# Designing an antibody against an HxlR-type helix-turn-helix protein

The target is a protein containing an HxlR-type helix-turn-helix domain. Its binding site combines a helical face rich in positive charge with neighboring strands and a largely hydrophobic loop.

Target sequence: MEECDIQTKQYNVPVEATLEVIGGKWKVVILCLLKEGTKRFGELHRYMPSASKKMLTQQLRELEEDGLVNRSVYHQVPLKVEYSLTEQGESLRTILNLMCEWGEARIHK

The binder is an antibody Fv, which starts as: VH: EVQLVESGGGLVQPGGSLRLSCAASGFTFSKYIMNWVRQAPGKGLEWVSWILPDSPEAYYADSVKGRFTISRDNAKNSLSLQMNSLRDEDTAVYYCARLIVDGPGKYMDVWGQGTTVTVSS VL: DIQMTQSPSSVSASVGDRVTITCRASQGIDDNVAWYQQKPGKAPKFLIYAASTLQSGVPSRFSGSGSGTDFTLTISSLQPEDFATYYCLQALTYPATFGGGTKVEIK

Binder residues are marked HC for heavy chain or LC for light chain and numbered sequentially along each chain. Unmarked residues belong to the target. The structures here are modeled, so every effect on binding is a prediction rather than a measurement.

At the start, CDR-H3 reaches from Phe41 and Arg61 in the helices to Arg71, Val73 and Leu79 in the strands and loop. CDR-H2 meets His75, CDR-L3 lies along Val77, Pro78 and Leu79, and the other light-chain loops face Lys53 and Lys54. Each variant is built on and compared with the best design so far, called the reference.

1. LC Tyr94→Ala removes an aromatic ring in CDR-L3 that rests against Val77. Carrying this change, the binder is predicted to bind far more strongly than the starting design, and it becomes the reference. The alanine only grazes Val77, but HC Tyr59 now meets that residue, while HC Ile33 and HC Trp50 reach Leu79. HC Pro104 loses Thr57. The bulky ring may have kept the target loop from settling against the heavy chain.

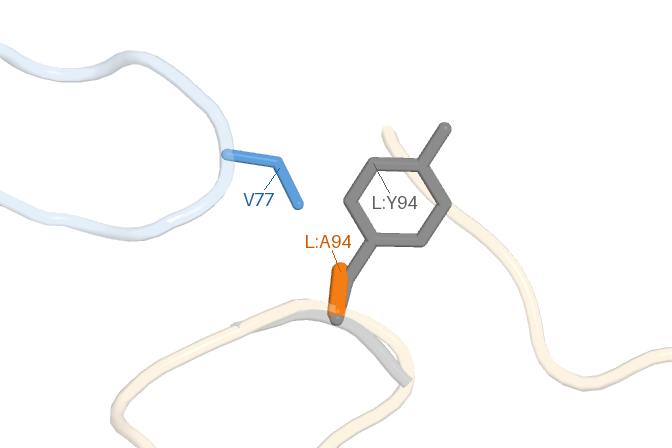
LC Tyr94→Ala beside Val77, with the old binder laid onto the new pose, the old side chain gray, the new one orange and the target blue. These views use one predicted model apiece and draw its polar contacts as dashes; only those that persist from model to model count as bonds in the text.

2. LC Thr93→Lys puts a long, charged side chain where CDR-L3 touches Pro78. Once it is made, the binder is expected to grip far more loosely, so the threonine stays. No reliable pose emerges, leaving the cause uncertain. Lysine may be a poor match for a nonpolar patch in an already positive site.

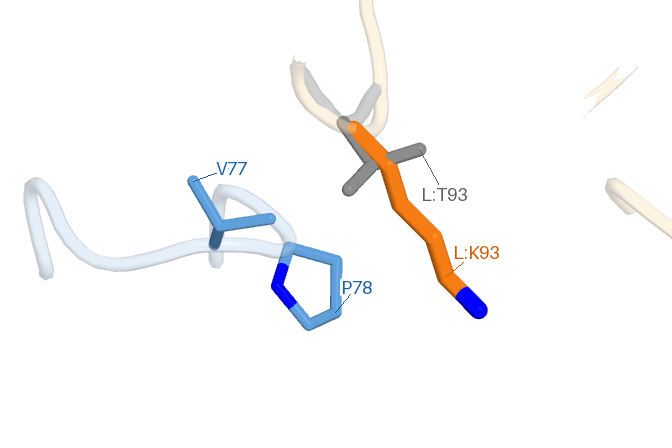
LC Thr93→Lys near Val77 and Pro78, laid onto the earlier design's pose.

3. LC Thr93→Leu offers Pro78 a hydrophobic neighbor in place of the same threonine. The predicted outcome is a large loss of affinity. Leucine touches Val77 as well as Pro78, and HC Pro104 regains Thr57, but the salt bridge from HC Asp102 to Arg71 disappears. Together with the lysine result, this suggests that the position needs a compact side chain.

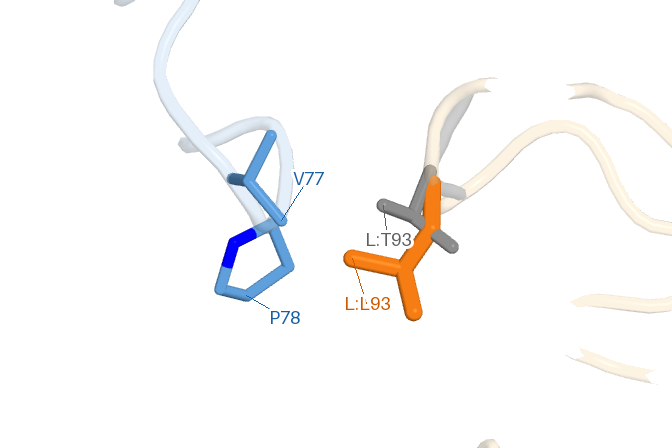
LC Thr93→Leu with Val77 and Pro78, the old binder overlaid on the new pose.

4. HC Pro104→Ile replaces the CDR-H3 proline that sits against Phe41. The change compromises predicted affinity and is set aside. Isoleucine keeps Phe41 and adds Lys53, Lys54 and Thr57, but distant contacts rearrange: His75 trades HC Ile33 and HC Pro53 for HC Trp50 and HC Tyr59, and HC Tyr59 leaves Val77. Proline's rigid ring may hold a loop shape that suits the wider interface.

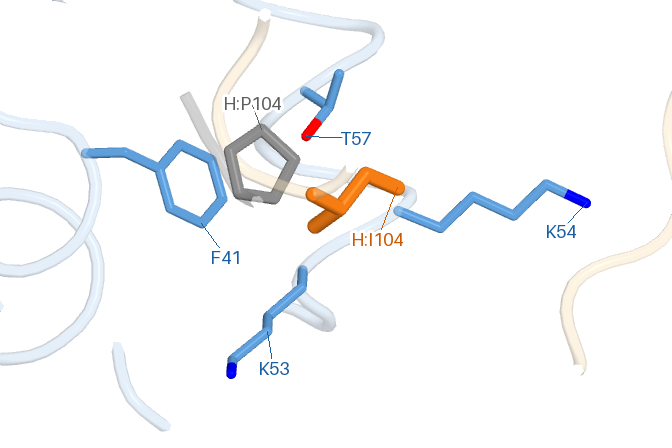
HC Pro104→Ile among Phe41, Lys53, Lys54 and Thr57.

5. HC Gly103→Gln adds a side chain where CDR-H3 just brushes Phe41, Val81 and Tyr83. With glutamine here, the modeled interaction is far weaker than that of the reference. The variant has no dependable pose to inspect. Plausibly there is too little room, or the turn needs backbone angles that favor glycine.

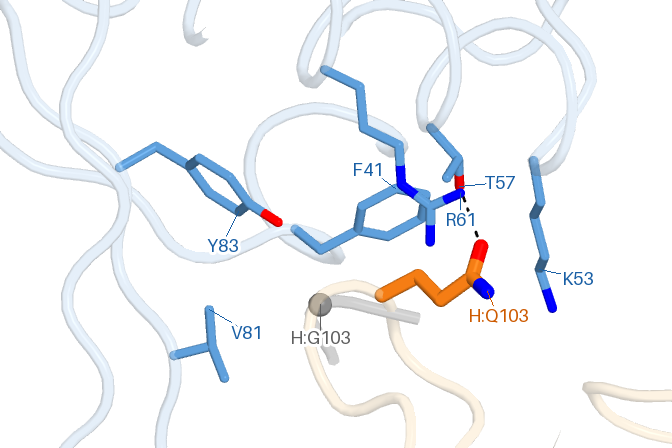
HC Gly103→Gln with Phe41, Lys53, Thr57, Arg61, Val81 and Tyr83.

6. HC Leu99→Thr puts a smaller, more polar residue near the base of CDR-H3, where leucine makes only glancing contact with Leu79. The binder is then expected to hold the target much more loosely, and its placement is uncertain. So light a contact does not explain the loss; the leucine may instead support the antibody's own loop.

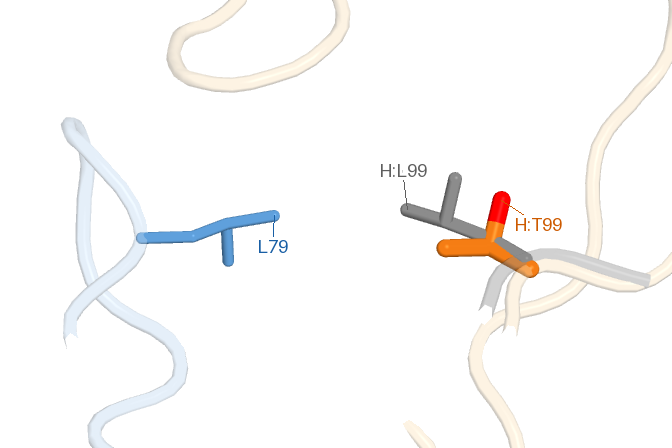
HC Leu99→Thr near Leu79, laid onto the earlier design's pose.

7. HC Pro53→Thr alters a CDR-H2 residue that lies against His75. The prediction is a large drop in affinity. Threonine finds no lasting contact with the target. Although HC Pro104 regains Thr57, HC Ile33 loses Leu79, HC Tyr59 loses Val77, and HC Asp102 loses its bridge to Arg71. This proline probably both provides a surface for His75 and helps position its neighbors.

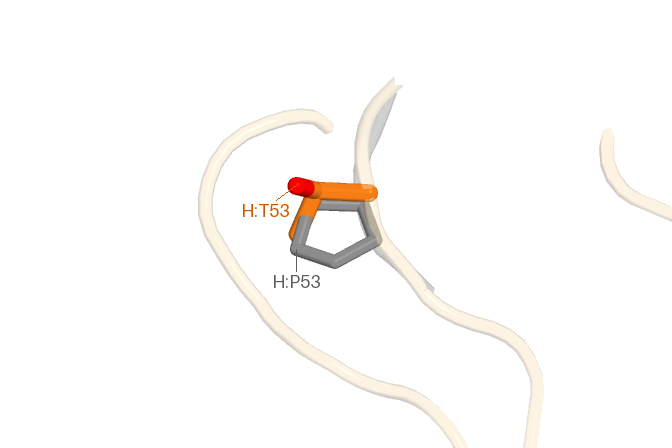
HC Pro53→Thr, with the old binder laid onto the new pose and no target residue near enough to draw.

8. HC Gly103→Ala/LC Asp31→Ile adds a methyl group beside Phe41, Val81 and Tyr83 and removes the CDR-L1 acid that pairs with Lys53. The pair sharply reduces predicted affinity, and no trustworthy pose results. Crowding at the glycine, loss of the salt bridge, or both could be responsible; this variant cannot separate them.

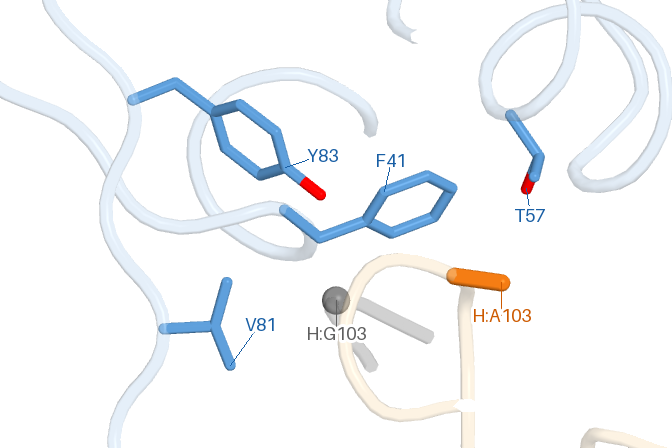
HC Gly103→Ala with Phe41, Thr57, Val81 and Tyr83.

9. LC Thr53→Ile enlarges a CDR-L2 residue that, in the reference, only skims the target's Lys53. Carrying isoleucine, the binder forms a stronger predicted interaction and becomes the new reference. The side chain now lies against Lys53, and HC Pro104 recovers Thr57. Lysine has a long hydrocarbon stem beneath its charge, which likely makes a good partner for isoleucine.

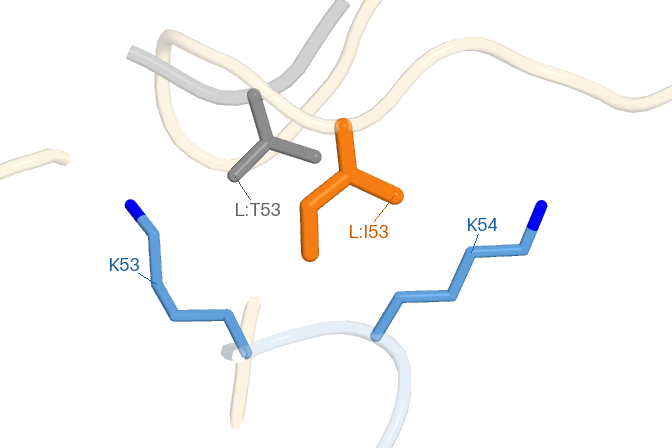
LC Thr53→Ile beside the target's Lys53 and Lys54.

10. LC Leu92→Val shortens a CDR-L3 residue that touches Pro78 and forms a backbone-to-backbone hydrogen bond with Leu79. After this change, the binder is expected to grip about as tightly as the reference, which keeps its leucine. Valine gives up Pro78 but preserves the hydrogen bond, suggesting that the backbone matters more here than the side chain's reach.

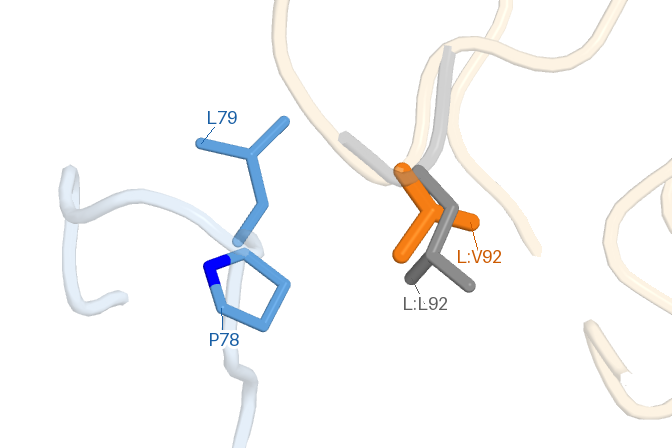
LC Leu92→Val next to Pro78 and Leu79.

11. HC Pro104→Met puts a long, flexible side chain in place of the proline, which now touches Phe41 and Thr57. The computed outcome is a large loss of affinity. Methionine keeps Thr57 and reaches Lys53 and Lys54, but leaves Phe41. The whole binder shifts, pulling HC Ile33 and HC Pro53 off His75 and HC Tyr59 off Val77. As with isoleucine at this position, new contacts seem unable to make up for proline's shape.

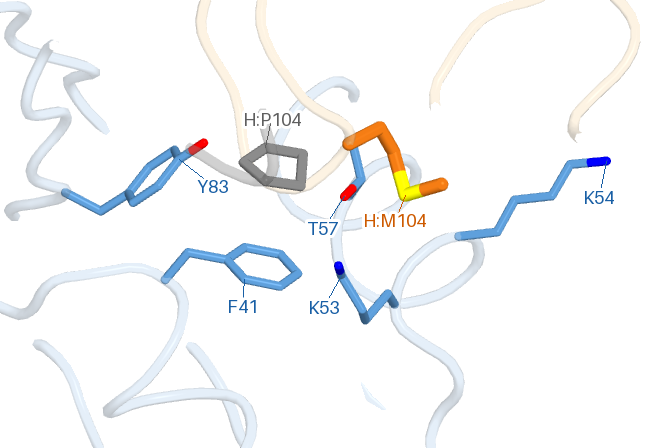
HC Pro104→Met among Phe41, Lys53, Lys54, Thr57 and Tyr83.

12. HC Pro104→Ala/HC Lys106→Ile changes both the proline against Phe41 and Thr57 and the CDR-H3 lysine against Leu79. Together they lower predicted affinity, and neither is kept. The new residues retain those partners and LC Tyr49 gains a hydrogen bond to Arg61, but HC Asp102 no longer pairs with Arg71. A more flexible loop could be the reason, though neither change is tested alone.

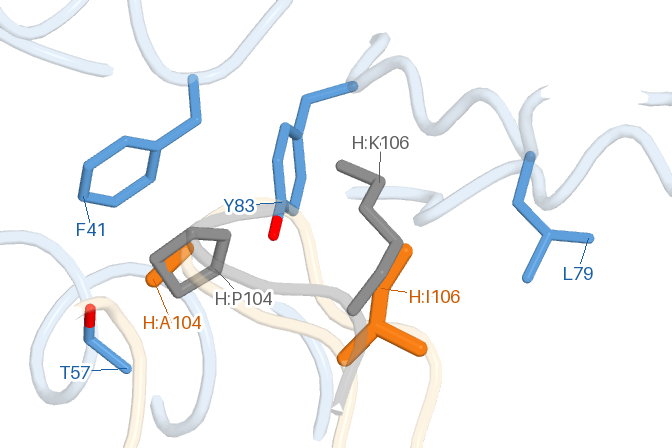
HC Pro104→Ala/HC Lys106→Ile with Phe41, Thr57, Leu79 and Tyr83.

13. HC Pro104→Asn brings a polar amide to the proline's place against Phe41 and Thr57. With it, the modeled interaction is far weaker than that of the reference, and the pose is unresolved. Asparagine presumably supplies neither the backbone restraint nor the nonpolar surface that proline offers beside an aromatic ring.

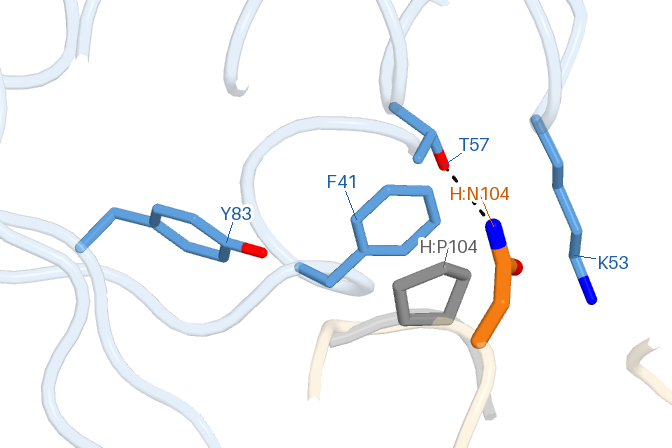
HC Pro104→Asn near Phe41, Lys53, Thr57 and Tyr83.

14. HC Lys106→Asn/LC Ser52→Asp replaces the lysine resting on Leu79 and a CDR-L2 serine that hydrogen-bonds to Lys53. Once both are made, the binder is predicted to grip more tightly, and this becomes the reference. HC Asn106 hardly reaches Leu79, while LC Asp52 forms a salt bridge with Lys53. That bridge is a plausible contributor, but both changes make the binder less positive toward a basic site, so the credit cannot be assigned to either.

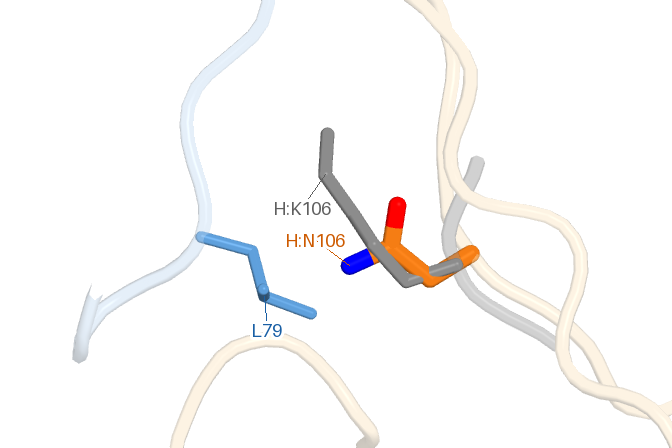
HC Lys106→Asn beside Leu79.

15. HC Pro104→Trp sets a large aromatic group where proline meets Phe41 and Thr57. The change severely compromises predicted affinity, so the reference stands. Tryptophan keeps both partners and adds Arg61, and the HC Gly103 backbone gains a hydrogen bond to Tyr83. These contacts do not account for the loss, although a need for proline's rigidity would fit every variant at this position.

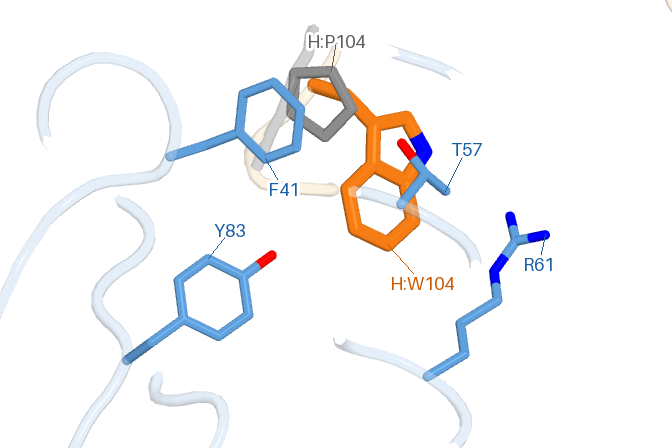
HC Pro104→Trp with Phe41, Thr57, Arg61 and Tyr83.

The best design overall is variant 14, which carries HC Lys106→Asn/LC Ser52→Asp/LC Thr53→Ile/LC Tyr94→Ala. It is predicted to bind far better than the start, and its interface is modeled with confidence.

Final sequence: VH: EVQLVESGGGLVQPGGSLRLSCAASGFTFSKYIMNWVRQAPGKGLEWVSWILPDSPEAYYADSVKGRFTISRDNAKNSLSLQMNSLRDEDTAVYYCARLIVDGPGNYMDVWGQGTTVTVSS VL: DIQMTQSPSSVSASVGDRVTITCRASQGIDDNVAWYQQKPGKAPKFLIYAADILQSGVPSRFSGSGSGTDFTLTISSLQPEDFATYYCLQALTAPATFGGGTKVEIK

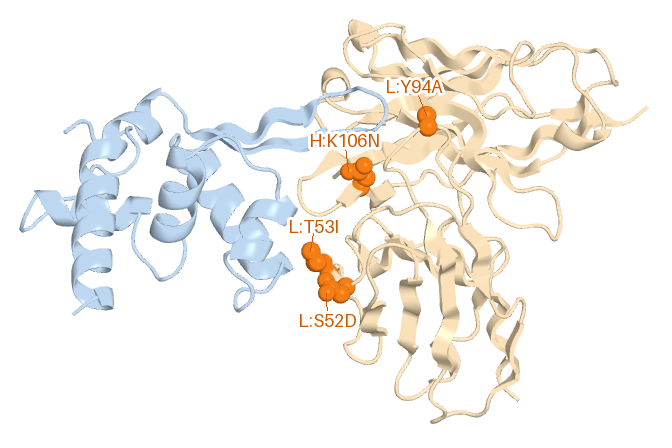
The final complex, with the target pale blue, the binder pale orange and side chains that differ from the start as orange spheres.

So what does this target want from a binder? Along its loop, the predictions favor close nonpolar packing: HC Ile33, HC Leu52 and HC Pro53 around His75, HC Tyr59 on Val77, and HC Ile33 and HC Trp50 on Leu79. A small LC Ala94 appears to allow that fit, with compact LC Thr93 beside Pro78. LC position 92 accepts leucine or valine, both of which keep the backbone bond to Leu79.

At the basic residues, the predictions favor acids for the charged tips and hydrocarbon for the lysine stems. LC Asp31 and LC Asp52 pair with Lys53, HC Asp102 pairs with Arg61 and Arg71, and LC Ile53 lies along Lys53 and Lys54. The support for LC Asp52 comes only in combination with neutral HC Asn106.

In CDR-H3, where HC Val101 contacts Arg71, Val73 and Leu79, the predictions favor keeping the residues that likely set the loop's shape: HC Leu99, HC Gly103 and HC Pro104. They argue against replacing HC Pro53 or HC Pro104, adding a side chain at HC Gly103, or placing bulky residues at LC positions 93 and 94, even when the replacement touches more of the target.